Designing a nanobody against a Clostridium ATP-cone domain-containing protein

Target, an ATP-cone domain-containing protein from Clostridium: MNVIKKDGSIQNLNIEKIQTSIINASNDINFSLNSSDIKDISNEIITVLNKIRKDNTSTYELVGITIKSLIKLGFRDIAKSYFSHNLI

Starting nanobody, numbered sequentially along its chain: QVQLQESGGGLVQPGGSLRLSCAASGRNFSGDPMSWFRQAPGKEREFVAVALDSEGTTFYADSVQGRFTVSRDDAKNTVYLQMNSLKPEDTAVYYCAIINFLSGEPGRTYWGQGTQVTVSA

Predicted complex (target, then binder):
């Protein structure tokens, strides 16, 4: 799975970068995610991504999928924090 | 060509209400996040509210929670911001922003030109 970045360049999908961004968003609002929560969130992101894409996605699409996955799994406050940091 | 046009700004007294609209043209943005930002003089642009999807998912900045309501009409390709209980600190230029999530081209954020909201006694 490739990611089309804002500048048009292409990178491979790196779920660990997404996990780090989620942890940072969670820490900014004083929530502690455990490893089980991070795994569940990551699996949901990958599941959604595989349903709608085969080969390519974009940074903006990943931000959207991450936010919706967080909401679905009950992490609404983290989703708000994540949106605030990743829109720009 | 994609264009975003804000309207509905103006001068209002504290405690008053305004409703902003942002009509998008040039493509259909149904399902894409439609959001509002604002910028007061001398400050950085800040997030206000987002209608994240067509299913009613919304987020608000803490400073406007409970006073502002974002909504969308996908048939009209338009996002709205109902602003109630306005305070002087809400004075800013308000911008709509729409994020394109489509694969197959670089993603981008589209911005409107802004509409002035002034809350003053």
């Amino acid at each position: 799975m490739n990611v089309i970045k804002k500048d048009g360049s292409i990178q491979n999908l790196n779920i660990e970068k997404i996990q780090t961004s989620i942890i940072n968003a969670s820490n900014d609002i004083n929530f502690s995610l455990n490893s089980s929560d991070i795994k569940d969130i990551s699996n949901e992101i990958i599941t959604v991504l595989n349903k709608i894409r085969k080969d390519n996605t974009s940074t903006y699409e990943l931000v959207g999928i991450t936010i919706k996955s967080l909401i679905k799994l009950g992490f609404r406050d983290i989703a708000k924090s994540y949106f605030s940091h990743n829109l720009i | 060509q994609v264009q975003l046009q804000e309207s509905g700004g103006g001068l209002v007294q504290p405690g008053g209400s305004l409703r902003l609209s942002c009509a998008a043209s040039g493509r259909n943005f149904s399902g894409d996040p439609m959001s509002w930002f604002r910028q007061a003089p001398g400050k950085e642009r800040e997030f206000v509210a987002v209608a994240l999807d067509s299913e009613g998912t919304t987020f608000y900045a803490d400073s406007v929670q409970g006073r502002f309501t974002v909504s969308r009409d996908d048939a009209k390709n338009t996002v709205y911001l109902q602003m109630n209980s306005l305070k002087p600190e809400d004075t800013a230029v308000y911008y709509c922003a729409i994020i394109n999530f489509l694969s197959g081209e670089p993603g981008r954020t589209y911005w409107g030109q802004g509409t002035q909201v002034t809350v003053s006694a």

Everything said here about structures and binding comes from computational prediction, not measurement.

1. Is S103P, in the binder's CDR3, an upgrade? Prediction: No, more of a sidegrade. Proline restricts the backbone and can stiffen a loop, but the model cannot place the nanobody on the target with confidence either before or after the replacement. The starting sequence remains the working design.

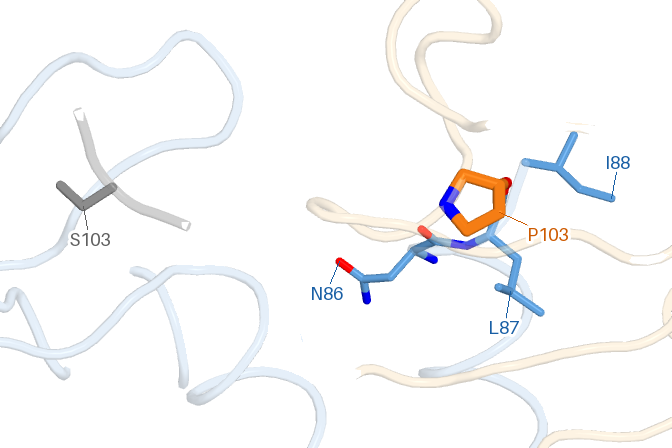
S103P near target Asn86, Leu87 and Ile88, with the old binder laid onto the new pose; in the close-ups, old side chains are gray, new ones orange and target residues blue. Only one of the repeated predictions is pictured each time, with dashes for its possible hydrogen bonds; some don't hold up in repeat predictions, and the text doesn't count them.

2. For the S103L mutant, which way does binding to the target move? Prediction: Neither way to any real extent. Leucine offers a hydrophobic side chain at the same CDR3 position, yet the docking stays uncertain and no contact can be assigned to it. Ser103 stays.

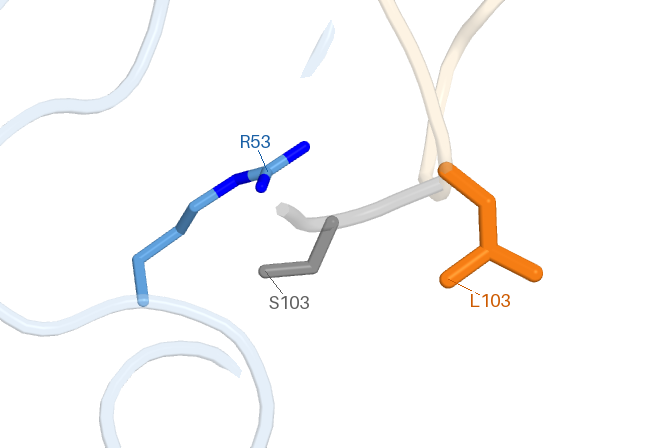
S103L near target Arg53, with the old binder laid onto the new pose.

3. With F101L and G104R together in CDR3, is the mutant a stronger binder than the working design, or a weaker one? Prediction: A stronger binder. A credible pose now appears, with binder Leu101 resting against Tyr60 on a target helix, a natural pairing of an aliphatic side chain with an aromatic ring. Binder Arg104 lies near target Arg53, where the two positive charges would be expected to repel. The replacements arrive together, so neither can take the credit alone. Both enter the working design.

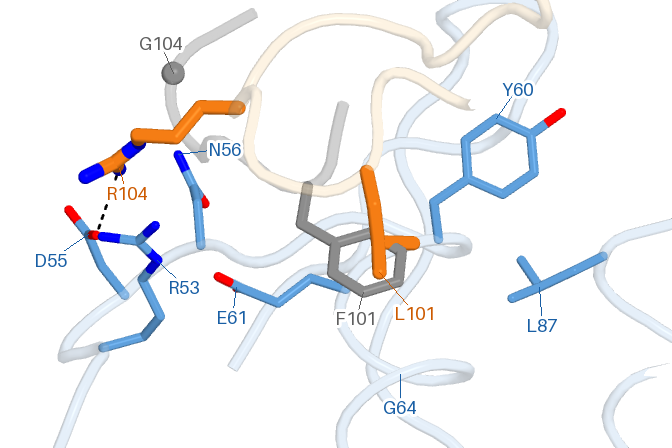
F101L and G104R, with target residues including Arg53, Tyr60 and Glu61.

4. Could T109I, in CDR3, weaken the interaction with the target? Prediction: Unlikely; it should strengthen it. Binder Thr109 only grazes target Tyr60, whereas isoleucine lies against both Tyr60 and Leu87. Exchanging a hydroxyl for more hydrocarbon plausibly suits this nonpolar patch.

The pose also shifts. Binder Ser35 and Phe37 meet target Phe83, and Phe37 reaches target Leu87. Binder Phe59 leaves target Ile67, binder Leu101 leaves target Tyr60, and binder Arg104 is no longer close to target Arg53. The gain may therefore reflect the whole rearrangement. Ile109 is carried forward.

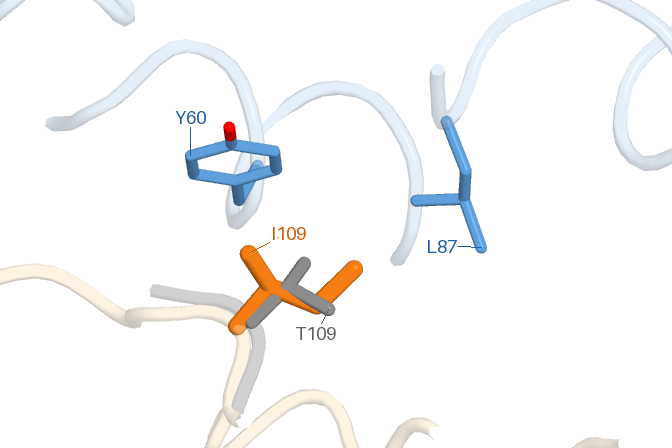
T109I beside target Tyr60 and Leu87, with the old binder laid onto the new pose.

5. Suppose R108Y is introduced into the binder's CDR3. What happens to binding? Prediction: It probably weakens a great deal. Binder Arg108 has only a glancing contact with target Tyr60, yet with tyrosine in its place the model finds no reliable arrangement. So light a contact does not explain the loss, although a rigid ring may be hard to fit in this part of the loop. The working design is unchanged.

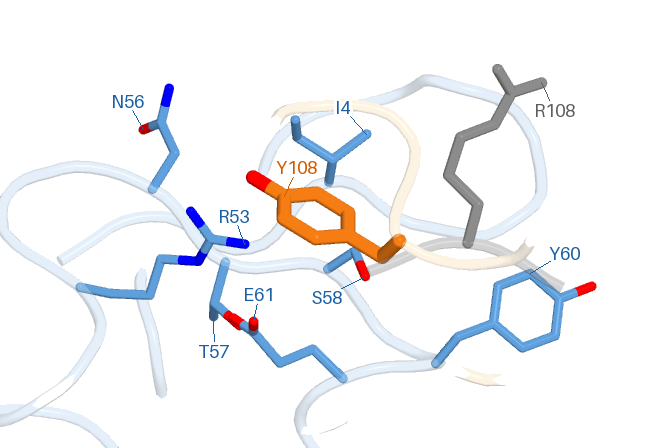
R108Y, with target residues including Ser58, Tyr60 and Glu61.

6. Is the CDR3 pair S103Q and P106Y an upgrade? Prediction: No, a large downgrade. In the working design, the backbone of binder Ser103 hydrogen-bonds to target Arg53, and binder Pro106 sits against Asn56 and Thr57 in a target strand. The mutant cannot be docked with confidence. Two larger side chains and the loss of proline's constraint may reshape the loop, but their effects cannot be separated. Neither replacement is kept.

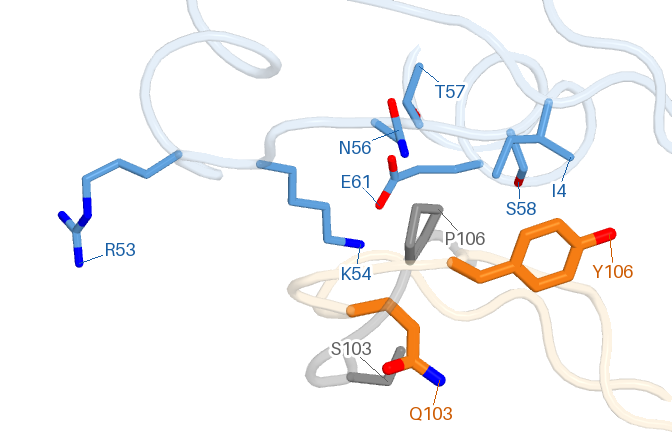
S103Q and P106Y, with target residues including Arg53, Asn56 and Thr57.

7. In which direction does P106A alone move binding? Prediction: Downward; binding deteriorates. Binder Ala106 touches target Ile4 instead of the Asn56 and Thr57 that proline meets. Binder Leu52 gains target Phe83 and binder Leu101 regains target Tyr60, but binder Ser35 and Phe37 lose Phe83, and binder Arg45 loses target Ile88. The proline ring probably helps hold CDR3 in a shape that seats the rest of the nanobody, and it stays.

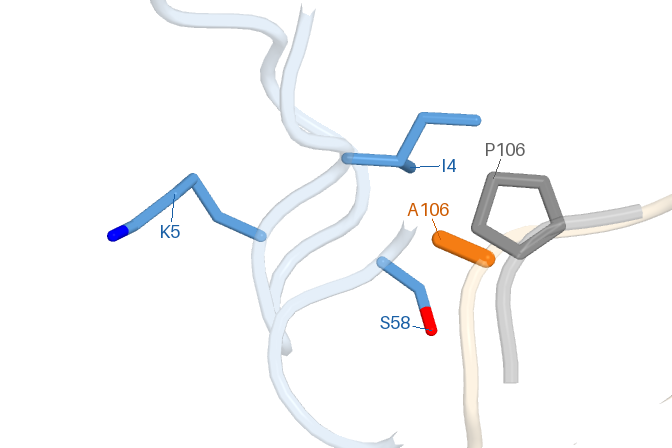
P106A near target Ile4, Lys5 and Ser58, with the old binder laid onto the new pose.

8. Which better describes the CDR2 mutant L52R, a stronger binder than the working design or a weaker one? Prediction: A much weaker one. Binder Leu52 makes a hydrophobic contact with Ile67 on a target helix, and with arginine no dependable pose remains. A charge is probably costly to bury here, and target Lys68 and Arg76 in the vicinity are also positive. Leu52 is retained.

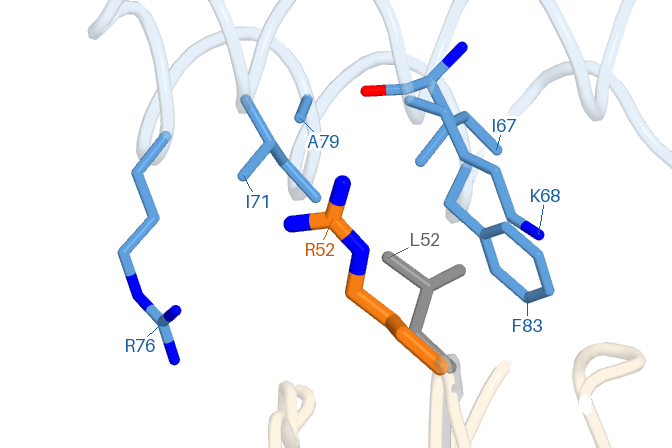
L52R laid onto the earlier design's pose, with target residues including Ile67, Lys68, Ile71 and Arg76.

9. Could T57Y, also in CDR2, weaken the interaction? Prediction: Yes, it likely does. Binder Thr57 just brushes target Ile71 and Arg76. Tyrosine makes fuller contact with Ile71, and the backbone of binder Gly31 gains a hydrogen bond to target Lys68. These apparent gains leave the decline unexplained, a reminder that added contacts need not mean better predicted binding. The working design keeps its threonine.

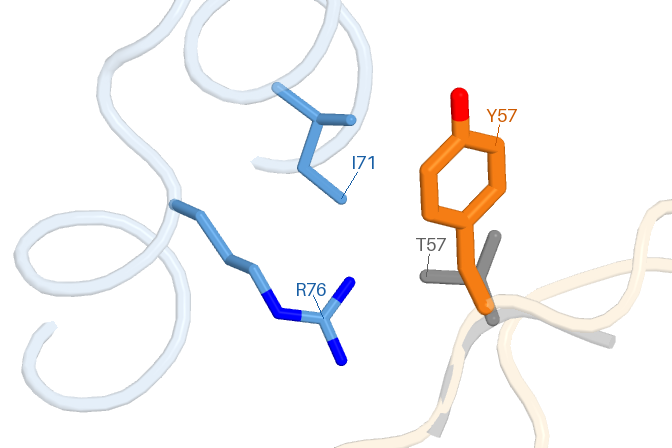
T57Y beside target Ile71 and Arg76.

10. Suppose T57Y is combined with L101K in CDR3. What becomes of binding? Prediction: It probably weakens sharply. Binder Leu101 lies against target Glu61 and Gly64, and binder Thr57 skims target Ile71 and Arg76, while the mutant has no trustworthy placement. Since T57Y alone does less harm, lysine seems to add to the damage. It could in principle pair with Glu61, but the exposed helix surface at Gly64 may suit a nonpolar side chain better. Both replacements are dropped.

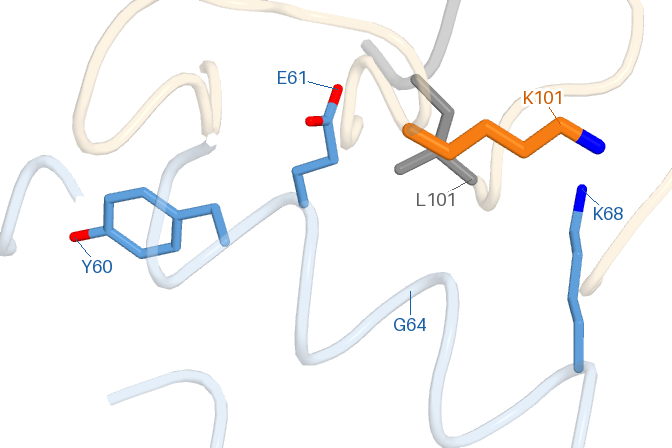
L101K laid onto the earlier design's pose, near target Tyr60, Glu61, Gly64 and Lys68.

11. Is S35G in CDR1, together with F59I in CDR2, an upgrade? Prediction: No, a steep downgrade. Binder Ser35 touches target Phe83, and the ring of binder Phe59 spans target Ile71, Arg76, Ala79 and Lys80. Glycine removes one side chain and isoleucine offers less surface than the other, which may be why the model no longer settles on a complex. The loss cannot be assigned to either alone, and the working design stands.

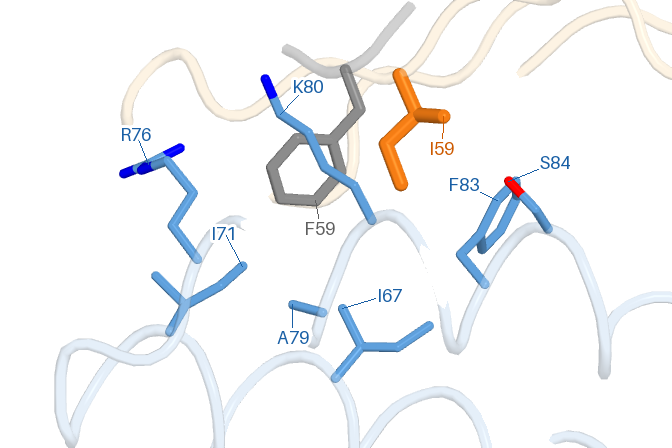
F59I, with target residues including Ile71, Arg76, Ala79 and Lys80.

12. For the CDR3 mutant I99L, which way does binding go? Prediction: Upward, and by a wide margin. Binder Leu99 contacts the same target Tyr60 and Leu87 as isoleucine does, while binder Pro33 and Leu52 both gain contact with target Phe83. The two side chains are isomers, so shape is the likely cause: branching one carbon farther from the backbone may let the surfaces settle together more closely. Leu99 joins the working design.

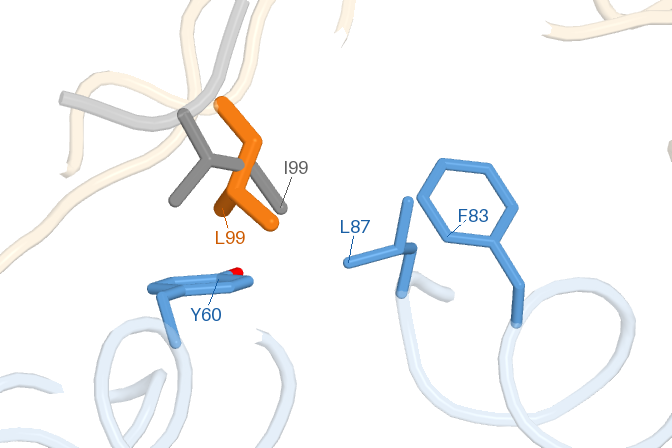
I99L beside target Tyr60, Phe83 and Leu87.

13. With L99F, L101I, S103A and I109L in CDR3, is the mutant stronger or weaker than the working design? Prediction: Far weaker. Binder Phe99 adds target Val63 to its contacts with Tyr60 and Leu87. Binder Ile101 adds target Glu61 to Gly64, and binder Ala103 keeps the backbone hydrogen bond to target Arg53. However, binder Leu109 holds only target Tyr60, losing Leu87, and binder Pro33, Phe37 and Leu52 all come away from target Phe83.

The bulkier ring at binder position 99 might prop the surfaces apart, though no single replacement is isolated. None is kept.

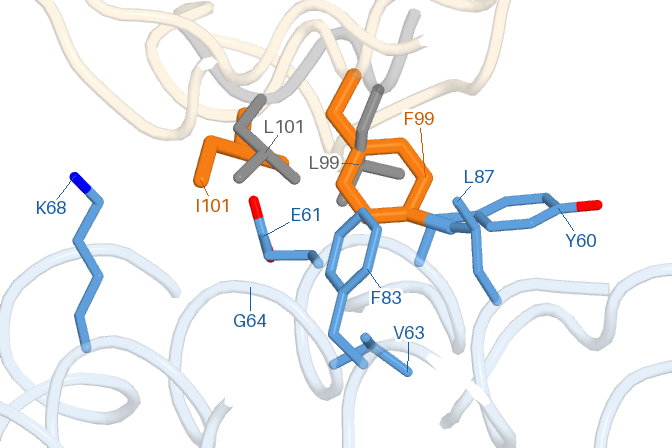
L99F and L101I, with target residues including Tyr60, Val63, Gly64 and Phe83.

14. Could L52I in CDR2, along with L101M, L102G and R108N in CDR3, weaken the interaction? Prediction: Unlikely; the set should strengthen it. Binder position 52 trades target Ile67 and Phe83 for Ile71, still a hydrophobic partner. The longer, flexible binder Met101 reaches target Ile65 as well as Gly64, and binder Leu99 gains target Val63.

Binder Leu102 has no consistent partner, while its glycine successor lightly touches target Arg53 and Glu61. Binder Asn108 grazes target Tyr60 just as arginine does. Wider coverage of the helix and a more pliable loop may both contribute, but the credit belongs to the set. All four pass into the working design.

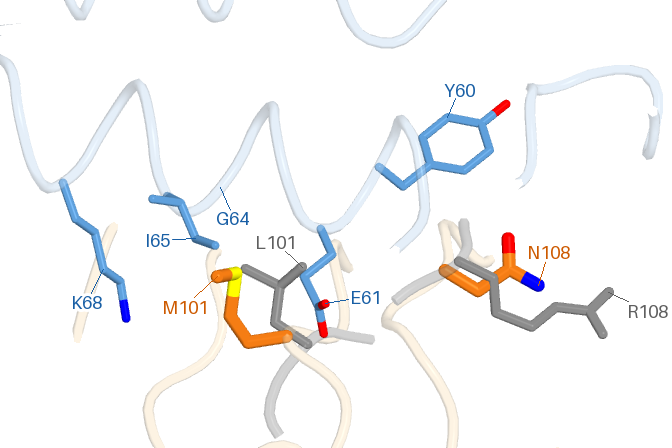
L101M and R108N, with target residues including Tyr60, Gly64 and Ile65.

15. Suppose L99P and S103D are introduced into CDR3. What happens to binding? Prediction: It probably falls a long way. Binder Leu99 fits against target Tyr60, Val63 and Leu87, and the backbone of binder Ser103 bonds to target Arg53. With the replacements, the docking becomes uncertain. Proline would shorten the hydrophobic reach and constrain the base of the loop, and any attraction between aspartate and Arg53 does not rescue the pair. Neither is adopted.

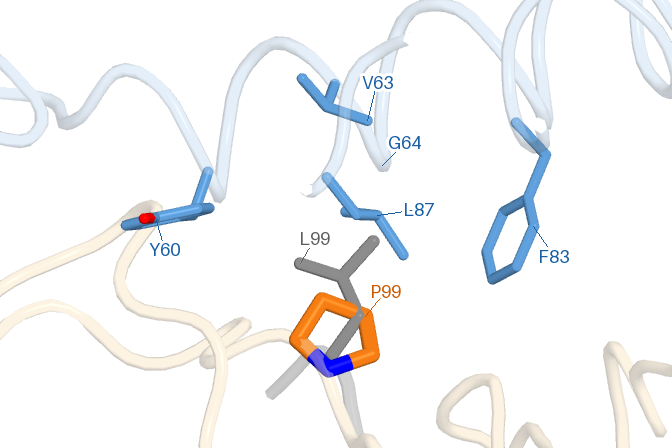
L99P laid onto the earlier design's pose, with target residues including Tyr60, Val63 and Leu87.

16. Is N108Y, in CDR3, an upgrade? Prediction: No, a major downgrade. Binder Asn108 hardly meets target Tyr60, but tyrosine again leaves the model without a convincing complex. Arginine and asparagine are both accommodated here, so the difficulty seems to lie with the aromatic ring rather than the loss of a charge. Asn108 stays.

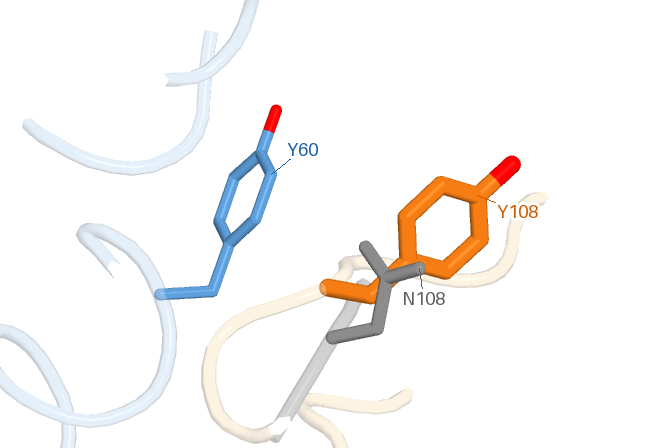
N108Y laid onto the earlier design's pose, beside target Tyr60.

17. In which direction do G102E and G107V, both in CDR3, move binding? Prediction: Steeply downward. Binder Gly102 sits at the edge of target Arg53 and Glu61, and the backbone of binder Gly107 hydrogen-bonds to target Ser58 and Glu61. The mutant has no well-defined position on the target. Valine may obstruct that close backbone approach, and glutamate may be repelled by Glu61; either or both could be responsible. The glycines remain.

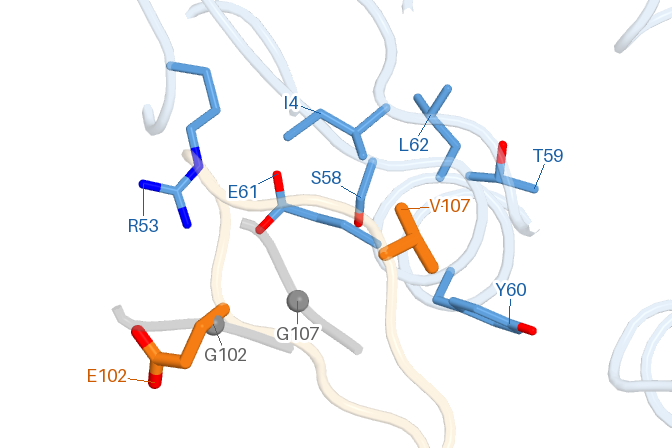
G102E and G107V laid onto the earlier design's pose, with target residues including Arg53, Ser58 and Glu61.

18. Is the CDR3 mutant I109D a stronger binder than the working design, or a weaker one? Prediction: A far weaker one. Binder Ile109 covers target Tyr60 and Leu87, and aspartate leaves no pose the model can support. Placing a carboxylate on this nonpolar patch would probably cost it its surrounding water, consistent with the earlier preference for isoleucine over threonine. Ile109 is kept.

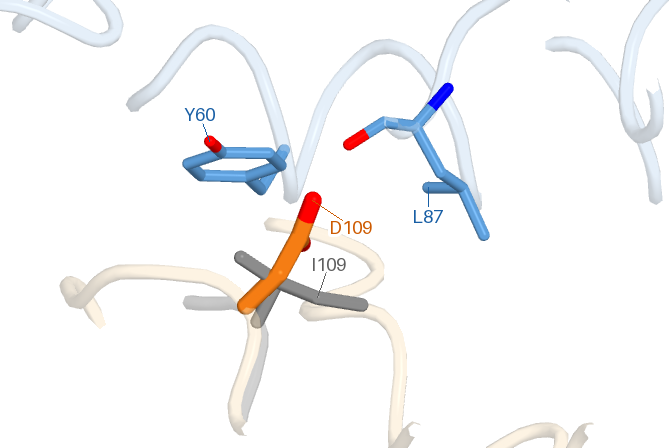
I109D laid onto the earlier design's pose, beside target Tyr60 and Leu87.

The best design overall is mutant 14, which carries L52I, I99L, F101M, L102G, G104R, R108N and T109I relative to the start. It has a confidently modelled interface and is predicted to bind far better than the starting nanobody.

Its sequence: QVQLQESGGGLVQPGGSLRLSCAASGRNFSGDPMSWFRQAPGKEREFVAVAIDSEGTTFYADSVQGRFTVSRDDAKNTVYLQMNSLKPEDTAVYYCAILNMGSREPGNIYWGQGTQVTVSA

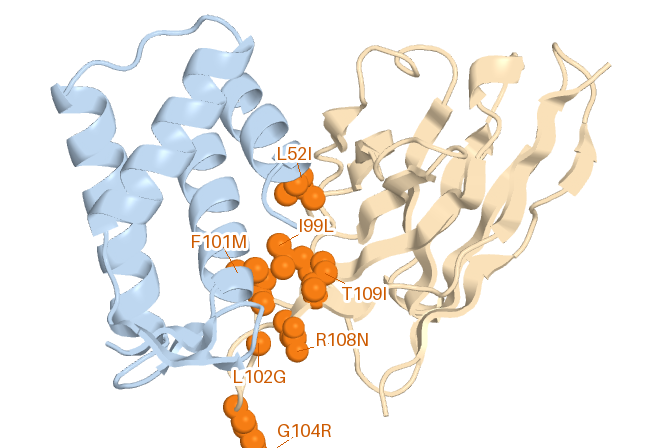
The whole final complex, with the target pale blue, the binder pale orange and side chains that differ from the start as orange spheres.

What does this target want from a binder? The predictions favor closely fitted hydrophobic side chains on its helical face. Binder Leu99 and Ile109 cover target Tyr60 and Leu87, Met101 lies over target Gly64 and Ile65, and Ile52 meets target Ile71. Target Phe83 is surrounded by binder Pro33, Ser35, Phe37, Phe47 and Val50, and contact with it recedes in the weaker mutants 7 and 13. The ring of binder Phe59 spans the surface from target Ile71 to Lys80, while framework Phe37, Arg45 and Trp111 meet target Ile88.

The modelled polar contacts depend mostly on backbone, so the predictions favor preserving loop shape, notably at binder Pro106 and Gly107. Binder Ser103 and Glu105 make backbone hydrogen bonds with target Arg53, and Gly107 with target Ser58 and Glu61. Binder Gly31, Thr58 and Tyr60 do the same with target Lys68, Arg76 and Lys80, respectively, and binder Asp62 adds a salt bridge to that Lys80.

The predictions disfavor arginine at binder position 52, aspartate at 109 and probably lysine at 101, all charges on nonpolar contacts. They also disfavor tyrosine at binder positions 57 and 108, and the loss of proline at 106. Within the hydrophobic patch they favor exact shape, with leucine well ahead of isoleucine at binder position 99.